# Side-chain variants of a minibinder for a Listeria DUF2577 protein

The target was a DUF2577 domain-containing protein from Listeria.

Target sequence: MRYEDINPAFDPLFENITTEQLHVIGVYAPETKVYISLNDGRRSSVTTDIGGLFEYDFETLNVGDVIKFSVKNGTTYDVFLEEKIRE

Starting binder sequence: QSLDELKKEAAKFAIDIVKELGYNLGFILTADFTDKNGNKYEMKMKVSMDKDGEPSIMILLKDSNGKRIAFRVPLSKLQ

Predicted structure:
């Protein structure tokens, strides 16, 4: 399901993100704002629910795109997952 | 039925499966789950570390309409 080289201990996602799987589902800390960027562009955000569920829909992705998931820490953003689109 | 009650039922079911079969980090298990009211879900379970480094079960429920609910339950409750 997930790529073999992804560290399963720290992977919040259920599915790989691909050009054909644009709907992201993951579980992080509850009631936490998660920032999402594509190729270091403008950050979008979603807030996890009381169980930590977050979902996000990309419009279009291409192989080689880099998705970063982060949380805000003061004036910085701490990336907790980086997903490179491979297919 | 309330969302909290559904999560508790699903968590108990997932914990029982993980205890019976054992687990490896990142391994995904799929099962059919039925709540106490007869509602049917596909359940995916994945054991991984939470933000504090403690093992937990990531649970994804998908109902017959494709609606999804996901959450974590700590494995420390397996004591």
């Amino acid at each position: 399901m997930r790529y073999e080289d992804i560290n399963p201990a720290f992977d919040p996602l259920f599915e790989n993100i691909t050009t054909e799987q644009l709907h992201v589902i993951g579980v992080y800390a509850p009631e936490t704002k998660v920032y999402i960027s594509l190729n270091d562009g403008r950050r979008s955000s979603v807030t996890t629910d009381i169980g930590g569920l977050f979902e996000y829909d990309f419009e279009t992705l291409n192989v080689g795109d880099v998705i970063k998931f982060s949380v805000k820490n003061g004036t910085t953003y701490d990336v907790f997952l980086e997903e490179k689109i491979r297919e | 039925q309330s969302l909290d009650e559904l999560k508790k039922e699903a968590a108990k079911f997932a914990i029982d499966i993980v205890k019976e079969l054992g687990y490896n980090l990142g391994f995904i298990l799929t099962a059919d789950f039925t709540d106490k009211n007869g509602n049917k879900y596909e359940m995916k379970m994945k054991v991984s570390m939470d933000k504090d480094g403690e093992p937990s079960i990531m649970i994804l429920l998908k109902d017959s309409n494709g609606k999804r609910i996901a959450f974590r339950v700590p494995l420390s409750k397996l004591q």

All structures and binding outcomes described here were computed, and none was measured.

## The binder's strands and an adjoining loop

The L60A mutant, altered in binder strand 3, scored below the starting sequence. Leu60 had rested against target Phe14, and with alanine the complex could not be modelled reliably. A methyl group was probably too short to cover the aromatic ring.

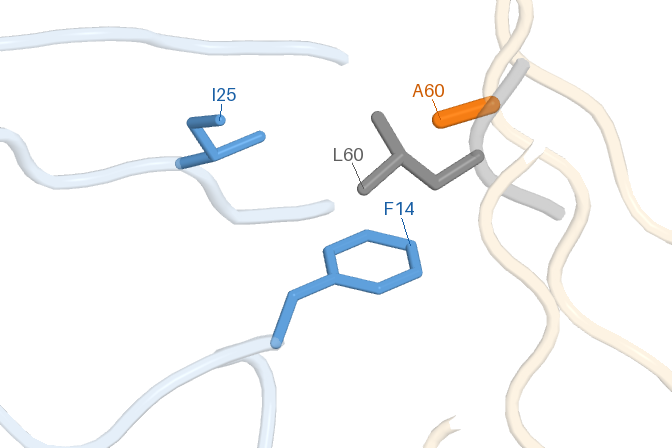
L60A beside target Phe14 and Ile25, with the old side chain gray, the new one orange and target residues blue. The close-ups each come from a single predicted structure, whose polar contacts are dashed; some don't hold up in repeat predictions, and the text doesn't count them.

Combining L25G in a loop with F71Y in strand 4 was predicted to be harmful. Binder Leu25 had lain against target Pro8, while binder Phe71 had only grazed target Val27 and Gly51. No dependable binding mode emerged. Glycine may have removed nonpolar contact and loosened the loop, but neither mutation was tested alone.

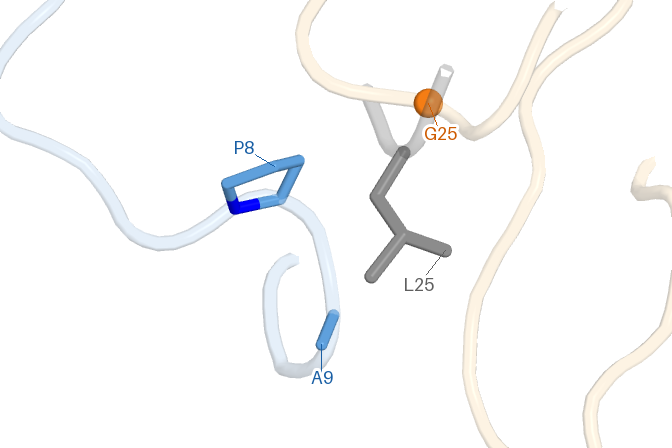
L25G with target Pro8 and Ala9.

S48L, in strand 2, was predicted to be harmless and was not retained. Serine had skimmed target Pro8, Ala9 and Asp11, whereas leucine settled against Ala9. Gains elsewhere, including a salt bridge from binder Lys62 to target Glu15, brought no net advantage.

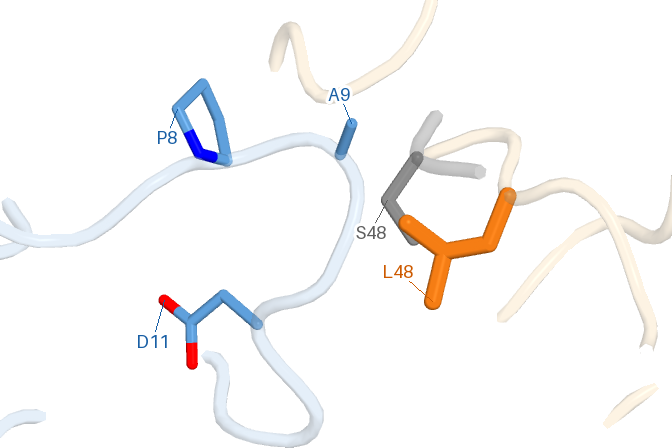
S48L with target Pro8, Ala9 and Asp11.

A70L, in strand 4, was expected to reduce affinity. Alanine had fitted against target Leu53, and the mutant could not be placed with confidence, suggesting little room for a larger side chain.

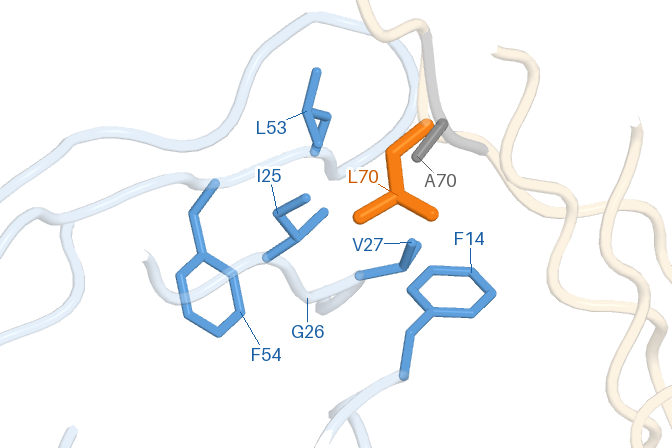
A70L overlaid on the parent pose, with target residues including Phe14, Val27 and Leu53.

The mutant carrying K7Y in helix 1 and R68Y in strand 4 scored far above the starting sequence and became the parent sequence, the base for further mutations. Binder Arg68 had contacted target Ile25, whereas tyrosine covered both Ile25 and Leu53, plausibly suiting this hydrophobic patch better than a charged group. Binder Lys7 had brushed target Gly51, and Tyr7 made no persistent contact, although its contribution was not isolated. The binder also shifted: its Lys46 reached target Phe14, its Ser48 hydrogen-bonded to the backbone of target Pro8 and Ala9, and its Met58 left target Pro12 and Phe14.

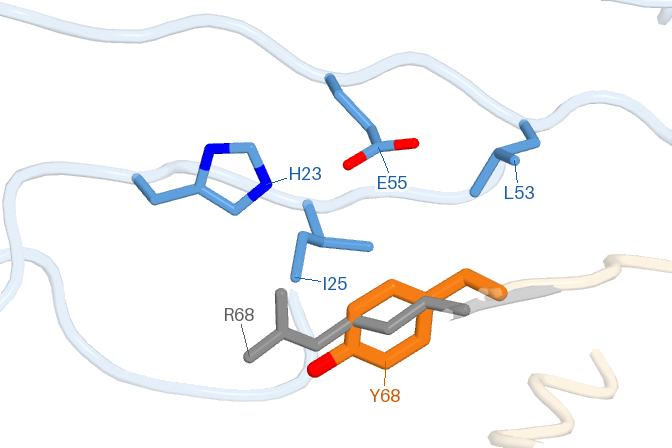
R68Y with target His23, Ile25, Leu53 and Glu55.

## The surface around target Phe14 and Val27

M58E, in strand 3, scored below the parent sequence. Methionine had leaned on target Val27, but glutamate made only glancing contact there and at Phe14. Despite some new contacts, the binder lost the Ser48 hydrogen bonds to target Pro8 and Ala9 and the Lys46 salt bridge to target Asp11, which may explain the decline.

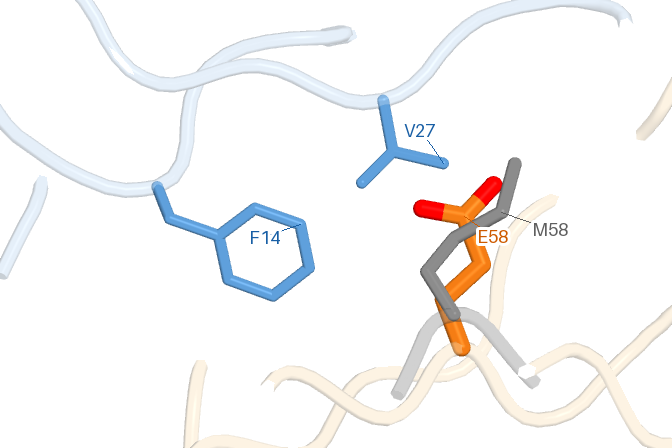
M58E with target Phe14 and Val27.

K46D in strand 2, together with M58Y, was predicted to be very harmful. Binder Lys46, although near the positive target Arg2, had paired with target Asp11, hydrogen-bonded to the backbone of Asp11 and Leu13, and lain along Phe14. The mutant had no reliable pose. Aspartate was probably too short and repelled by target Asp11, though tyrosine's bulk near target Val27 may also have mattered.

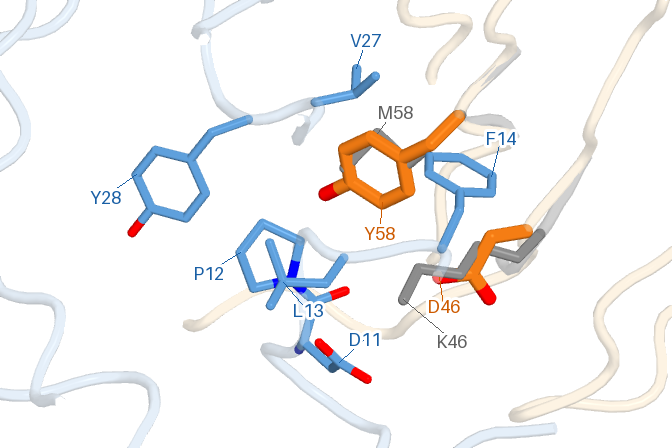
K46D and M58Y overlaid on the parent pose, with target residues including Asp11, Leu13, Phe14 and Val27.

M45H, in strand 2, was expected to enhance affinity and entered the parent sequence. Both side chains only grazed target Phe14. Binder Ser48 lost a hydrogen bond to the backbone of target Asp11, and binder Arg72 left target Val27, so the contacts did not explain the gain.

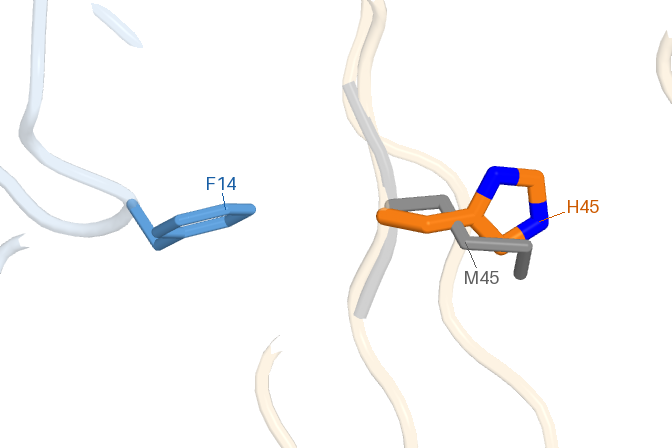
M45H with target Phe14.

A mutant combining K46L, M49I, K51M and M58K scored far below the parent sequence. Binder Leu46 still touched target Phe14 but lacked lysine's salt bridge and hydrogen bonds, a likely though unisolated cause. In strand 2, Ile49 preserved backbone pairing with target Ala9. Loop residue Met51 kept target Tyr28 while exchanging Ala29 and Thr32 for Val71, and binder Lys58 stayed against target Val27.

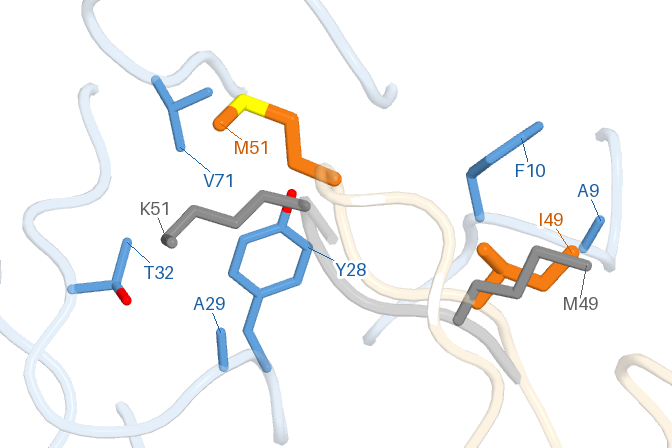
K51M and M49I with target residues including Ala9, Phe10, Tyr28 and Val71.

M58Y with Y68Q was expected to reduce affinity greatly. Binder Met58 had covered target Val27, and binder Tyr68 had covered target Ile25 and Leu53. The mutant could not be positioned reliably. Polar glutamine plausibly suited that patch poorly, but its effect could not be separated from that of M58Y.

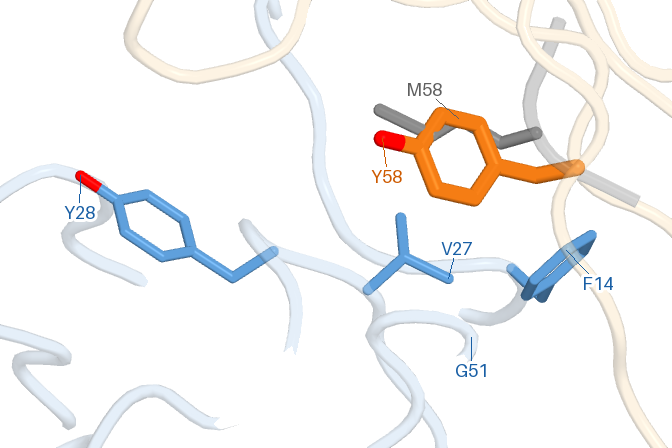
M58Y with target Phe14, Val27, Tyr28 and Gly51.

The combination of I28Q, K44E, S48N and M49E was predicted to be harmful. In strand 2, Lys44 had touched target Phe14 and formed a salt bridge with Glu15, whereas glutamate presented a like charge, probably at a cost. Binder loop residue 28 traded nonpolar contact with target Phe14 for a hydrogen bond to its backbone. Binder Asn48 bonded to the target backbone at Asp11 instead of Pro8 and Ala9, and binder Glu49 kept target Ala9 but lost Phe10.

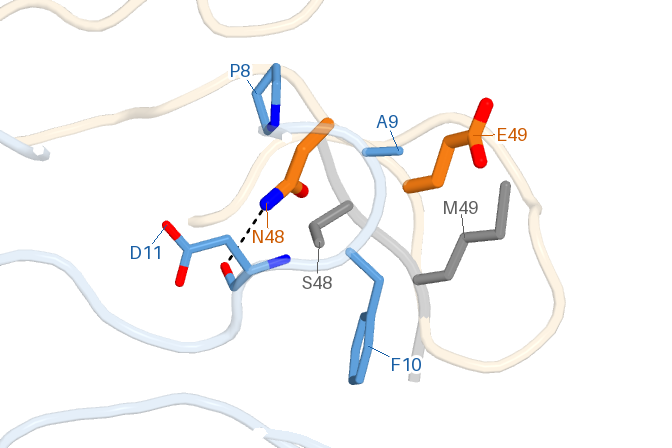
M49E and S48N with target Pro8, Ala9, Phe10 and Asp11.

M58E, now tested with binder His45 present, again scored below the parent sequence. Glutamate maintained contact with target Val27, but the bridge from binder Lys46 to target Asp11 disappeared once more. The new carboxylate may have competed for the lysine in this background.

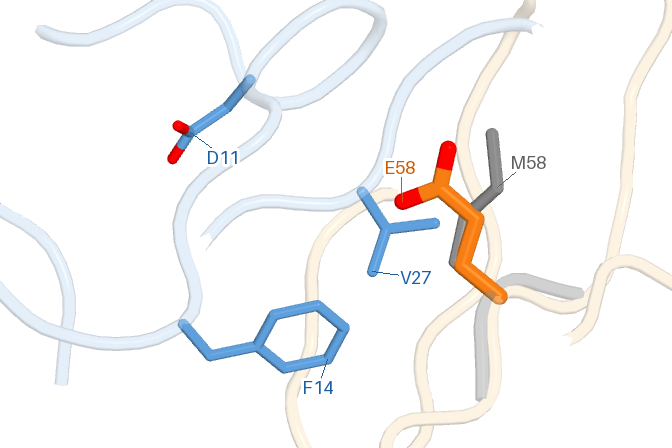
M58E with target Asp11, Phe14 and Val27.

The loop mutation I28E was expected to reduce affinity. Both side chains lay against target Phe14, so the contacts offered no clear explanation. Stripping water from a carboxylate beside a nonpolar ring was one possible cost.

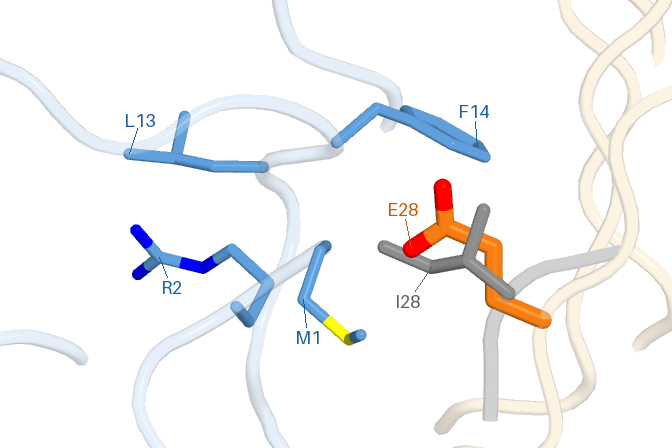
I28E with target Met1, Arg2, Leu13 and Phe14.

## The target's loops and the Leu53 patch

Together, L25Y, M49E, K51Y and Y68L were predicted to be strongly harmful. Binder Tyr25 lost leucine's contact with target Ala9 and only skimmed Pro8. Binder Glu49 lost both target Phe10 and the backbone pairing with Ala9, while binder Tyr51 gave up a hydrogen bond to target Tyr28. Binder Leu68 still covered target Ile25 and Leu53, so the damage may have arisen along the target's loops.

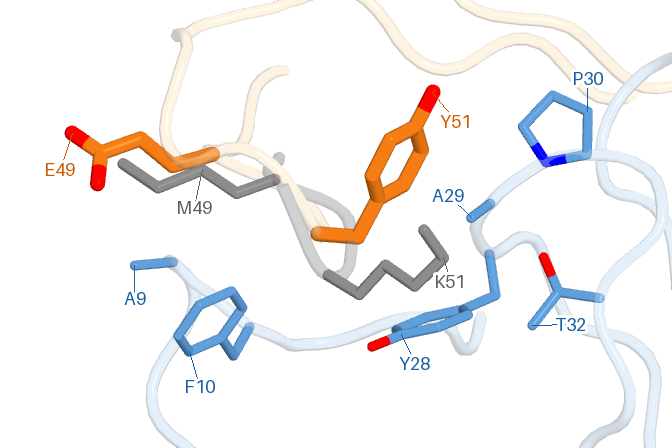
K51Y and M49E with target residues including Ala9, Phe10, Tyr28 and Pro30.

The A70M mutant scored far below the parent sequence. Methionine kept alanine's partners, target Val27 and Leu53, and added Phe14 and Gly51. However, binder Lys44 left target Phe14, binder Leu60 left target Val27, and binder Lys46 lost its salt bridge. As with leucine, extra bulk seemed to prevent the sheet from seating properly.

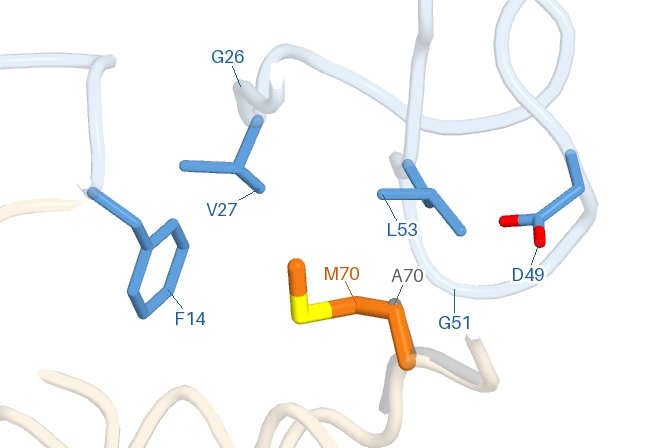
A70M with target residues including Phe14, Val27, Gly51 and Leu53.

The set of S48V, S56V, M58E and K77Y was predicted to be helpful, and all were carried into the parent sequence. Binder Val48 replaced serine's hydrogen bonds with nonpolar contact at target Ala9, and binder Glu58 lay against target Phe14 and Val27. Binder Arg72 gained target Tyr28 and Ala29. Positions 56 (strand 3) and 77 (a loop) had no lasting target contact before or after. Valine's preference for strands may have steadied the sheet, but no mutation could be credited individually, especially as M58E alone had been unfavorable.

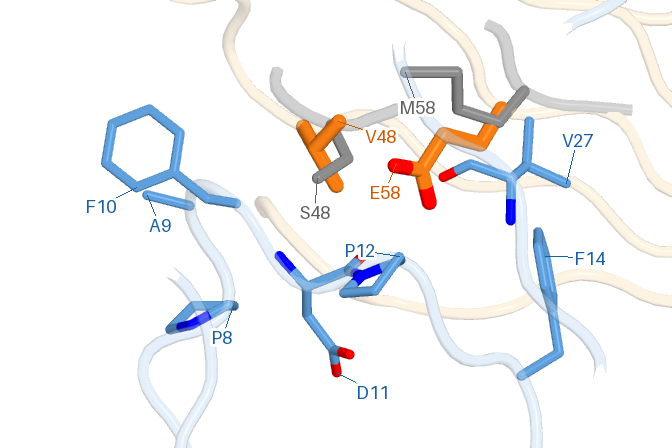
S48V and M58E with target residues including Ala9, Phe14 and Val27.

H45M, E58M, A70V and Y77L in combination were expected to reduce affinity sharply, and gave no trustworthy pose. Binder Glu58 had contacted target Phe14 and Val27, while binder His45 and Tyr77 had made little or no contact. Crowding by valine against target Val27 and Leu53 would fit the other position 70 mutants, although reversing the favorable M45H may have contributed.

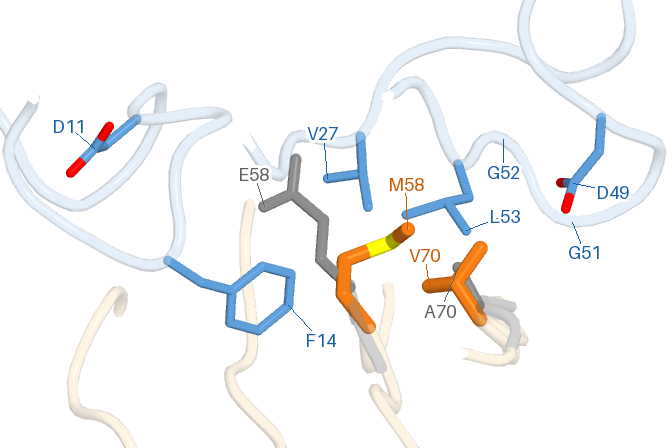
A70V and E58M with target residues including Phe14, Val27 and Leu53.

D50F, in strand 2, scored far below the parent sequence. Aspartate had scarcely reached target Phe10, whereas phenylalanine engaged both Phe10 and Tyr28. Meanwhile, binder Val48 lost target Ala9 and binder Glu58 lost target Phe14, suggesting that the ring was accommodated at the expense of existing packing.

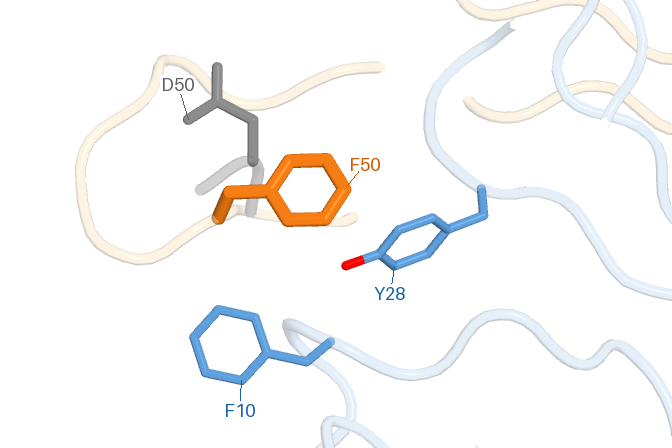
D50F with target Phe10 and Tyr28.

## The interface as a whole

The best design carried K7Y, M45H, S48V, S56V, M58E, R68Y and K77Y. It scored far above the starting sequence, and its interface was predicted with confidence.

Final binder sequence: QSLDELYKEAAKFAIDIVKELGYNLGFILTADFTDKNGNKYEMKHKVVMDKDGEPVIEILLKDSNGKYIAFRVPLSYLQ

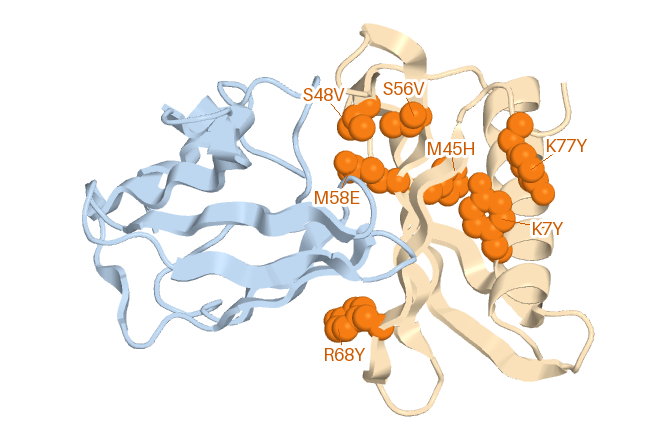
The final complex, with the target pale blue, the binder pale orange and side chains differing from the start as orange spheres.

Along the target loop from Pro8 to Glu15, the predictions favored lysines at binder positions 44 and 46, able to lie along target Phe14 while pairing with Glu15 and Asp11, respectively. Nonpolar binder residues completed this region: Leu25 met target Pro8, Ile28 met target Phe14, and Val48 met target Ala9. Binder Met49 paired with the backbone of target Ala9 and covered Phe10.

Over target Ile25, Val27 and Leu53, the predictions favored leucine at binder position 60, tyrosine at 68 and a small alanine at 70, with binder Arg72 pairing with the backbone of target Gly51. Histidine was preferred at binder position 45 for unclear reasons, and glutamate at 58 was favored only alongside other mutations.

The predictions argued against enlarging binder residue 70, shortening 60, or placing phenylalanine at 50 or glutamate at 28. Combined mutants also argued against replacing Lys44 or Lys46. Added contact from a bulky side chain was not favored when it displaced interactions elsewhere.